The starting design is a 125-residue nanobody directed at a YopX family protein from Muribaculaceae. All structures and outcomes described here are computed rather than measured, and come from evaluating the interface of predicted complexes.

Target sequence (possibly a single domain of the protein): MRKYKFRGKSADTKEWLVGALVPNGKRPCIAPFGELFHLEEVSHETVGQFVELTDRNKREVYEGDILKWKEYDFEKIGVVIWSPSGVFIGHPREHGIQCIGVASTIKETEIIGNIHDNLDLLKGASNG

Starting nanobody sequence: EVQLVESGGGLVQPGGSLRLSCAASGFTVSTSVMAWFRQAPGKEREGVSGIITSADLTYYADSVKGRFTISSDNAKNTVYLQMNSLRPEDTAVYYCARIIPTRRTYIDRPGNHYWGKGTLVTVSS

Backbone model:
């Protein structure tokens, strides 16, 4: 599957857009698929790549999504991280990002938000 | 300084083919949105084809779909328009453009973009 699918928040309407990423320094644009001649500026900090995986509800998972799942008796909550070595589920810690899940776990998770809209979801997590 | 230099225009019979080139300097084609426009005498400049080079995605005006192909050679910083099955109504000055993204941009519409000087294509018996 092609990996050029991105999301970003419109700089104007604040709605999420999905499409091809057009670089432009700190003012990137998204060209929605199906309307390739339409470019809309998005907030650069909200840009995230489709990770070519879906959650348990078959929703497309993007870099920056917040995922929830259970391991044994523990509820886990983490954020989708894209790194040079691949995609993983991480959680912020005092000294960086702790890996708390691997890419193959994603299909068993539920998307509950994203770091741009729902950052507070990471504060209530118990990651045992 | 941004420069766009079109070449490859000329006189061709209906049904013939031409390949236009747009040599770019002062910026990198591989991270840009590039387009071809055309303007026939007495008409407004219209979008013909474009390429979002970062994603290798292309668009075509309905009037040229299946006959024209846009491509880029990133090593040569050049964009091409292969025009096949040419018709008299394709007669126009063809312009290469580097699209300047704004808050909301339609890359098939003329605008305050970087433009070349154009190359004339005449399709006539």
């Amino acid at each position: 599957m092609r990996k050029y699918k991105f999301r970003g928040k419109s700089a104007d309407t604040k709605e999420w857009l999905v499409g091809a990423l057009v670089p432009n320094g700190k003012r990137p644009c998204i060209a929605p698929f199906g309307e390739l001649f339409h470019l809309e500026e998005v907030s650069h900090e909200t840009v995230g790549q489709f990770v070519e995986l879906t959650d348990r509800n078959k929703r497309e998972v993007y870099e920056g999504d917040i995922l929830k799942w259970k391991e044994y008796d523990f509820e886990k909550i983490g954020v989708v991280i894209w790194s040079p070595s691949g995609v993983f589920i991480g959680h912020p810690r005092e000294h960086g990002i702790q890996c708390i899940g691997v890419a193959s776990t994603i299909k068993e998770t539920e998307i509950i938000g994203n770091i741009h809209d729902n950052l507070d979801l990471l504060k209530g997590a118990s990651n045992g | 300084e941004v420069q766009l230099v079109e070449s490859g225009g000329g006189l061709v019979q209906p049904g013939g083919s031409l390949r236009l080139s747009c040599a770019a300097s002062g910026f990198t084609v591989s991270t840009s949105v590039m387009a071809w426009f055309r303007q026939a005498p007495g008409k407004e400049r219209e979008g013909v084809s474009g390429i979002i080079t970062s994603a290798d995605l292309t668009y075509y005006a309905d009037s040229v779909k299946g006959r024209f192909t846009i491509s880029s050679d990133n090593a040569k910083n050049t964009v091409y328009l292969q025009m096949n099955s040419l018709r008299p109504e394709d007669t126009a000055v063809y312009y290469c453009a580097r699209i300047i993204p704004t808050r909301r941009t339609y890359i098939d519409r003329p605008g305050n973009h970087y433009w070349g000087k154009g190359t004339l294509v005449t399709v006539s018996s």

Residues are numbered sequentially along each chain, not by an antibody scheme. The nanobody's CDR3 runs alongside a target strand, with Arg103, Thr105 and Ile107 forming backbone hydrogen bonds to target Glu41, Leu39 and Phe37, respectively. Binder Arg103 and Arg104 add salt bridges to target Asp12 and Glu40, and binder Tyr106 rests on target His38. In CDR2, Leu57 and Tyr59 cover target Phe33, Leu36 and Phe37, while Ser54 hydrogen-bonds to the backbone of target Leu21. Val33 of CDR1 meets target Val22.

## Variant 1: Ile99Met

Ile99Met, in CDR3, is predicted to be strongly deleterious. The isoleucine only grazes target Leu39, yet with methionine the nanobody cannot be placed on the target with confidence. So slight a contact does not explain the loss, which may instead reflect a role in supporting the loop. The starting design remains the baseline.

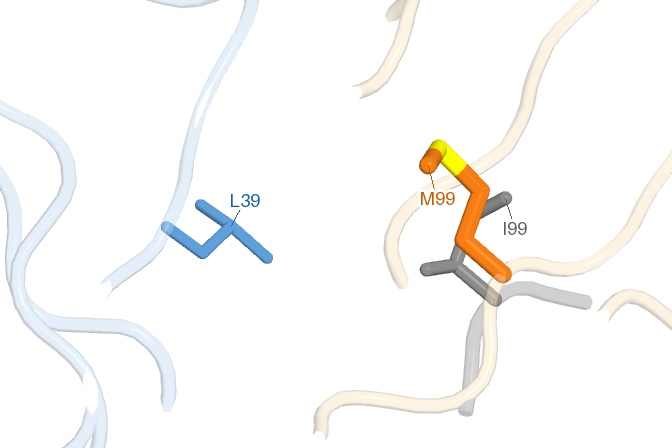
Ile99Met beside target Leu39, with the old side chain in gray, the new one in orange and the target in blue. Each close-up shows one of several predicted models, with close polar atoms joined by dashes; the text counts only contacts that most of the models share.

## Variant 2: Ile52Tyr

The CDR2 mutation Ile52Tyr gives a better predicted binder and becomes the baseline. Isoleucine makes only glancing contact with target Val22, Ala31, Leu36 and Leu39. Tyrosine lies against target Leu21, Val22 and Leu36 and hydrogen-bonds to the Leu21 backbone, a bond that binder Ser54 gives up. Binder Tyr59 and Ile107 also gain contact with target Leu36. The larger ring probably fills this hydrophobic patch better while bringing a hydroxyl within reach of the main chain.

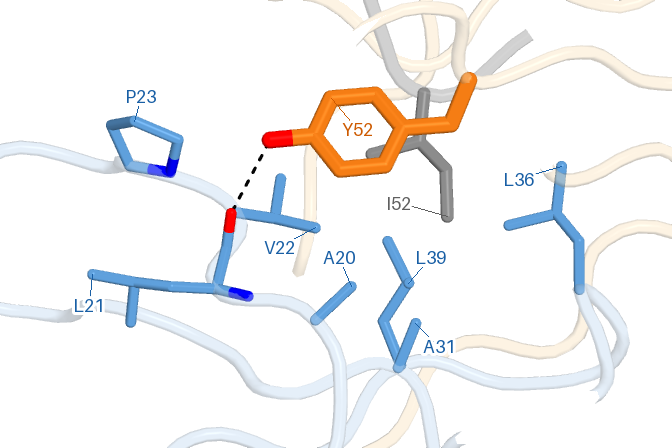
Ile52Tyr among target Leu21, Val22, Ala31, Leu36 and Leu39.

## Variant 3: Ile99Gly

Ile99Gly is computed to be highly unfavorable. Removing this CDR3 side chain, which brushes target Leu39, leaves no reliable binding mode. Both glycine and methionine are more flexible than isoleucine, so its β-branched shape may help hold the loop in place.

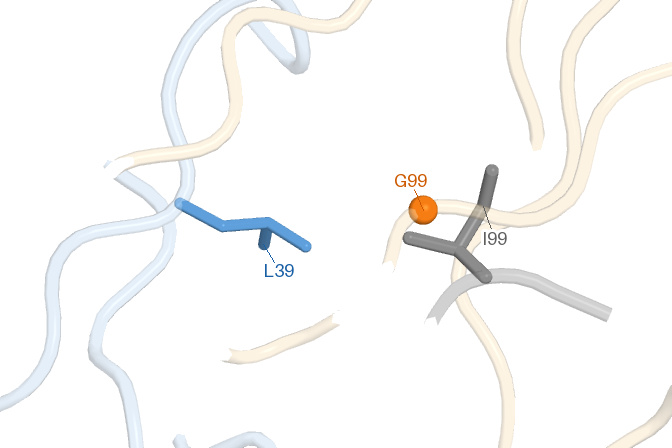
Ile99Gly next to target Leu39.

## Variant 4: Tyr59Phe

In CDR2, Tyr59Phe is expected to reduce affinity sharply. Either ring contacts target Leu36 and Phe37, so the local contacts do not show why the hydroxyl matters. Elsewhere, binder Tyr52 moves its hydrogen bond from the backbone of target Leu21 to that of Leu36, and binder Val33 loses target Val22. These changes suggest that the nanobody sits differently.

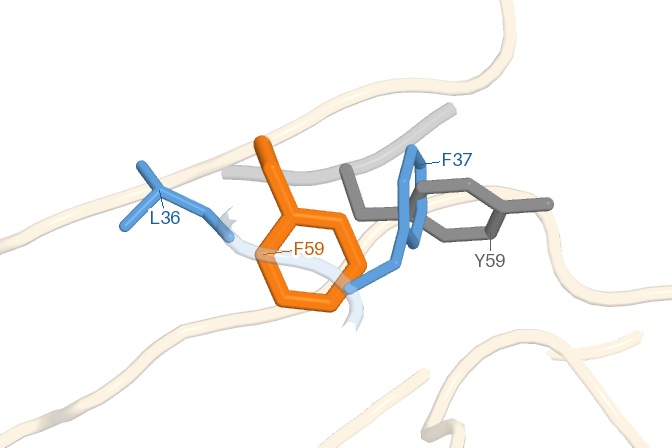
Tyr59Phe with target Leu36 and Phe37.

## Variant 5: Tyr52Arg

Tyr52Arg yields a much poorer predicted binder. The tyrosine bonds to target Leu21 and also lies on Val22 and Leu36, whereas no dependable complex is obtained with arginine. A charged group is probably too costly to bury among these nonpolar side chains.

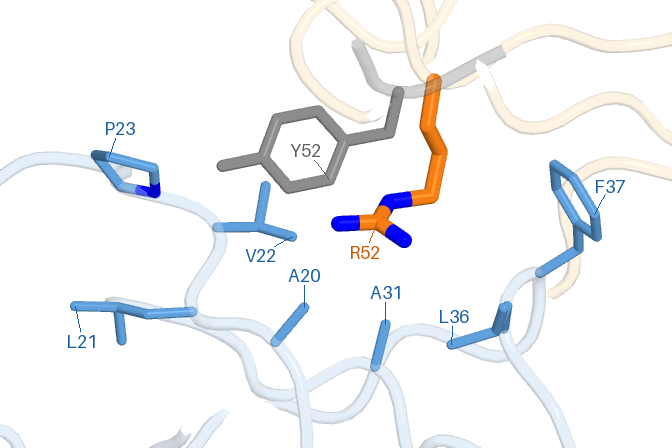
Tyr52Arg near target Leu21, Val22, Ala31 and Leu36.

## Variant 6: Val33Thr

Val33Thr, in CDR1, is predicted to be deleterious. Valine nestles against target Val22, Leu36 and Leu39, while threonine only skims Val22 and Leu39. The hydrogen bond of binder Tyr52 again shifts to target Leu36. Because valine and threonine have similar shapes, the likely cause is a hydroxyl replacing a methyl group on a hydrophobic surface.

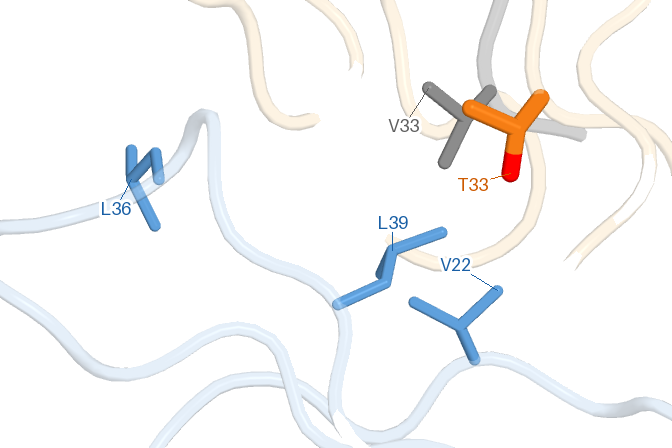
Val33Thr facing target Val22, Leu36 and Leu39.

## Variant 7: Arg109Gln

The CDR3 mutation Arg109Gln is expected to enhance affinity. Neither residue makes a persistent contact with the target, so the contacts do not explain the gain, although an effect on loop conformation or charge is possible. The baseline is now Ile52Tyr/Arg109Gln.

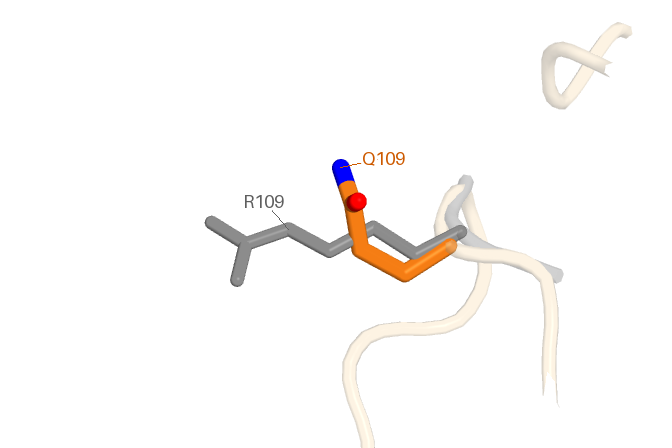
Arg109Gln, with no target residue near enough to be shown.

## Variant 8: Ser54Gly

Ser54Gly is predicted to be neutral and is not carried forward. With Tyr52 present, this CDR2 serine no longer engages the target consistently, and neither does glycine. Its side chain appears dispensable in this background.

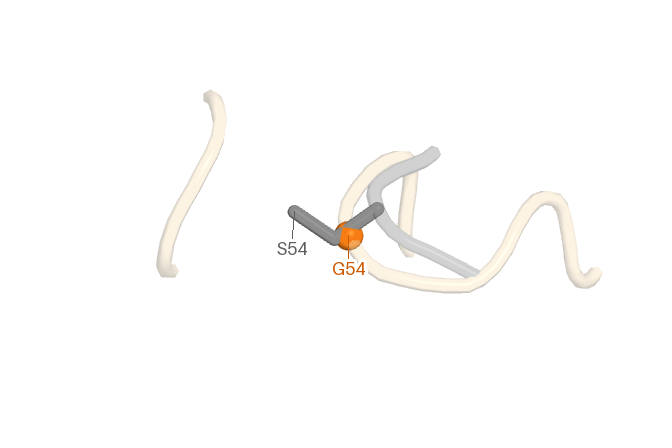
Ser54Gly, with no target residue in drawing range.

## Variant 9: Leu57Ile

Leu57Ile, also in CDR2, is computed to be strongly unfavorable. Leucine spans target Phe33 and Leu36, but its isomer keeps only Leu36. Binder Thr58 loses its backbone hydrogen bond to target Leu36, and the binder Tyr52 bond switches from target Leu21 to Leu36. Branching closer to the main chain seems to put Phe33 out of reach and disturb the neighboring backbone pairing.

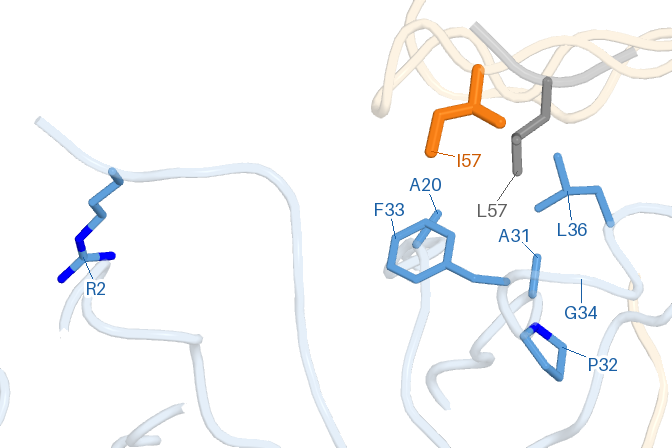
Leu57Ile beside the target segment that includes Pro32, Phe33, Gly34 and Leu36.

## Variant 10: Tyr59Ile

With Tyr59Ile, the nanobody is a poorer predicted binder. Isoleucine retains target Leu36 and Phe37 but lacks the contact with target Glu35 that tyrosine makes in this baseline. Binder Val33 loses its packing against target Val22 and Leu39, and binder Tyr52 again changes hydrogen-bond partner. Taken with Tyr59Phe, this suggests that hydrophobic contact alone is insufficient here.

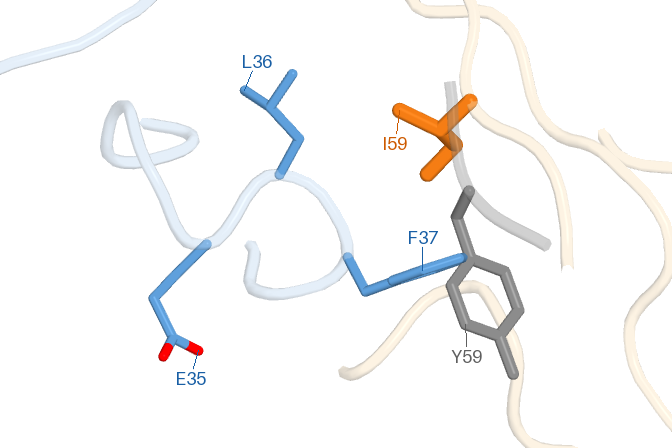
Tyr59Ile with target Glu35, Leu36 and Phe37.

## Variant 11: Ile107Leu

Ile107Leu, in CDR3, is expected to leave affinity about the same. Leucine preserves the backbone hydrogen bond to target Phe37 and the packing against Leu36 and Phe37. It loses target Leu39, while binder Asp108 gains contact with target Phe37. The site appears to accept either aliphatic shape, and the baseline keeps isoleucine.

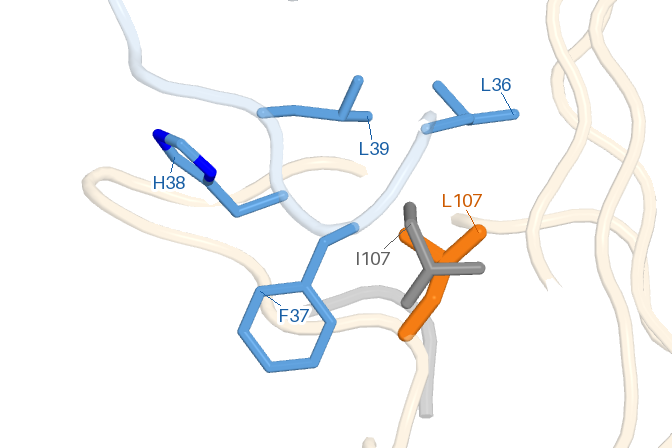
Ile107Leu along target Leu36, Phe37, His38 and Leu39.

## Variant 12: Leu57Ala

A large reduction in affinity is predicted for Leu57Ala. Alanine still touches target Leu36 but falls short of Phe33. Binder Tyr52 loses both its bond and its packing with target Leu21, settling toward Ala31, Leu36 and Leu39. Both replacements at position 57 give up Phe33, which supports a need for leucine's reach.

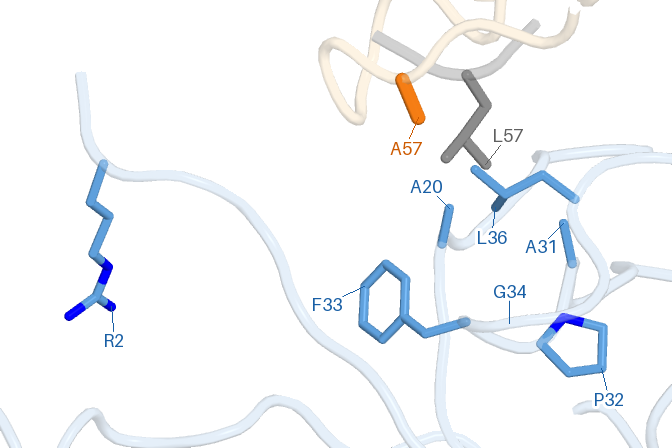
Leu57Ala near target Phe33, Gly34 and Leu36.

## Variant 13: Thr105Val

The CDR3 mutation Thr105Val is computed to be unfavorable. The backbone hydrogen bond to target Leu39 survives, but binder Pro101 and Ile107 no longer lie against that leucine. The threonine hydroxyl may help shape the loop, although it makes no evident bond to the target.

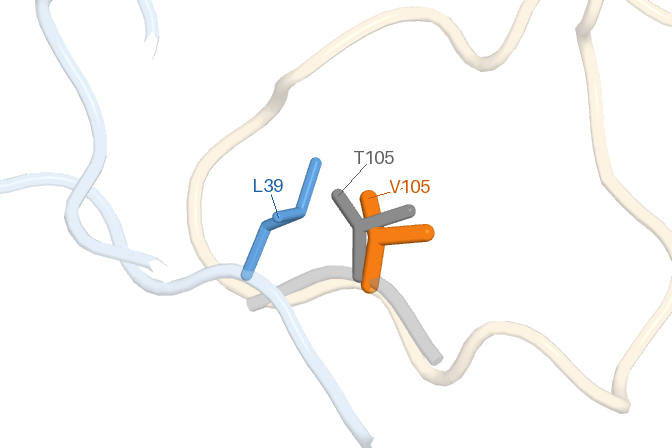
Thr105Val opposite target Leu39.

## Variant 14: Thr105Ser

Thr105Ser is predicted to be severely deleterious. Serine loses the backbone hydrogen bond to target Leu39 and has no stable target contact. Valine keeps this bond and costs less, so β-branching plausibly maintains the extended backbone needed for strand pairing. Threonine alone supplies both the branch and the hydroxyl.

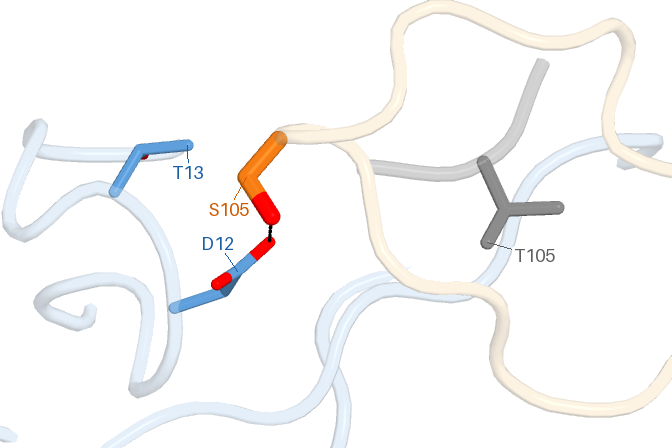
Thr105Ser, with the old binder superimposed on the new pose and target Asp12 and Thr13 shown.

## Variant 15: Tyr106Arg

Tyr106Arg, in CDR3, makes a far poorer predicted binder. Tyrosine lies against both target Phe37 and His38. Arginine keeps His38 and adds a hydrogen bond to it, but loses Phe37. The new polar bond apparently cannot replace the packing of a ring against two aromatic neighbors.

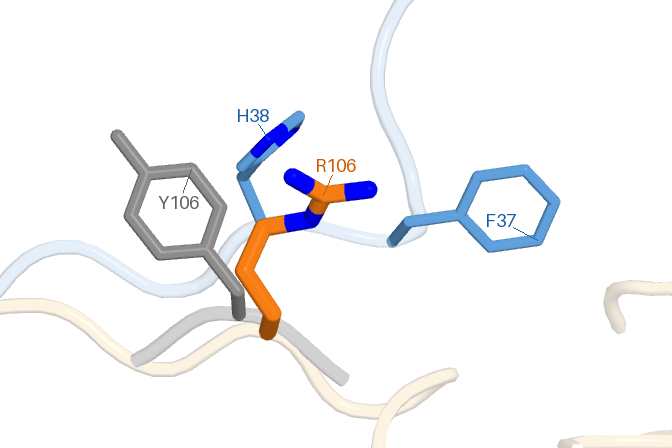
Tyr106Arg with target Phe37 and His38.

## Variant 16: Tyr52Ile

The reversion Tyr52Ile is expected to reduce affinity. Of the tyrosine's contacts with target Leu21, Val22 and Leu36, isoleucine keeps only Val22. Binder Ser54 recovers its hydrogen bond to target Leu21, but binder Thr58 loses its bond to target Leu36. The predicted advantage of tyrosine therefore holds with Gln109 present, and the baseline is unchanged.

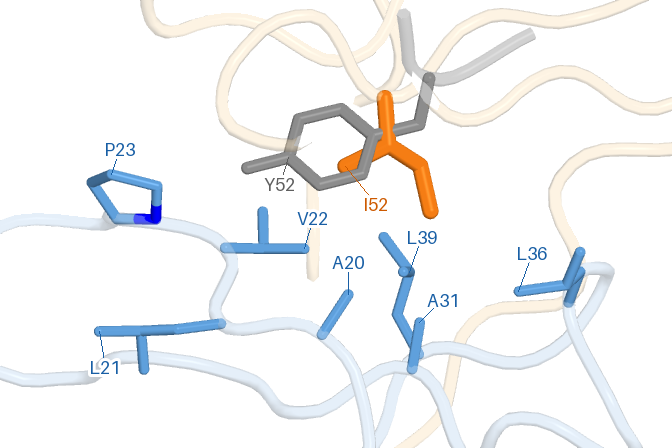
Tyr52Ile among target Leu21, Val22, Ala31, Leu36 and Leu39.

## Final design and target preferences

The best design overall is Ile52Tyr/Arg109Gln. It is a better predicted binder than the starting nanobody, and its interface is modelled with moderate confidence.

Final nanobody sequence: EVQLVESGGGLVQPGGSLRLSCAASGFTVSTSVMAWFRQAPGKEREGVSGIYTSADLTYYADSVKGRFTISSDNAKNTVYLQMNSLRPEDTAVYYCARIIPTRRTYIDQPGNHYWGKGTLVTVSS

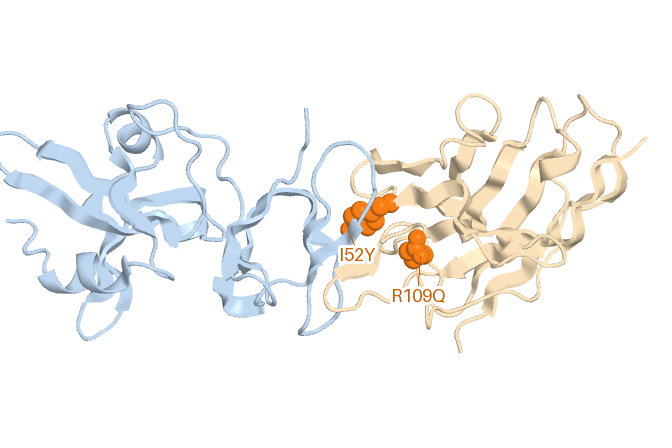
The final complex, with the target in pale blue, the binder in pale orange and the Ile52Tyr/Arg109Gln side chains as orange spheres.

The predictions favor a binder that pairs its backbone with the target's Leu36 to Glu41 segment and covers the adjoining hydrophobic surface. Binder Thr58, Arg103, Thr105 and Ile107 provide the pairing. Threonine is preferred at 105 and tyrosine at 106, while 107 accepts isoleucine or leucine. Salt bridges from binder Arg104 and framework Lys65 to target Glu40 and Glu35, respectively, suggest that basic residues suit those sites, although neither is varied here.

On the hydrophobic surface, the favored binder residues are a nonpolar valine at 33, a tyrosine at 52 that both packs and bonds to target Leu21, a leucine at 57 that reaches target Phe33, and a tyrosine, hydroxyl included, at 59. Residues with little or no target contact also matter, with isoleucine preferred at 99 and glutamine over arginine at 109. Position 54 tolerates glycine when Tyr52 is present.

The predictions disfavor charge at binder position 52, added polarity at 33, shorter reach at 57, arginine in place of the ring at 106, and loss of β-branching at 99 or 105. Even conservative substitutions can be costly. Every variant that redirects the binder Tyr52 hydrogen bond from target Leu21 to Leu36 is a poorer predicted binder, so a mutation is best judged by its effect on the whole interface as well as by its own contacts.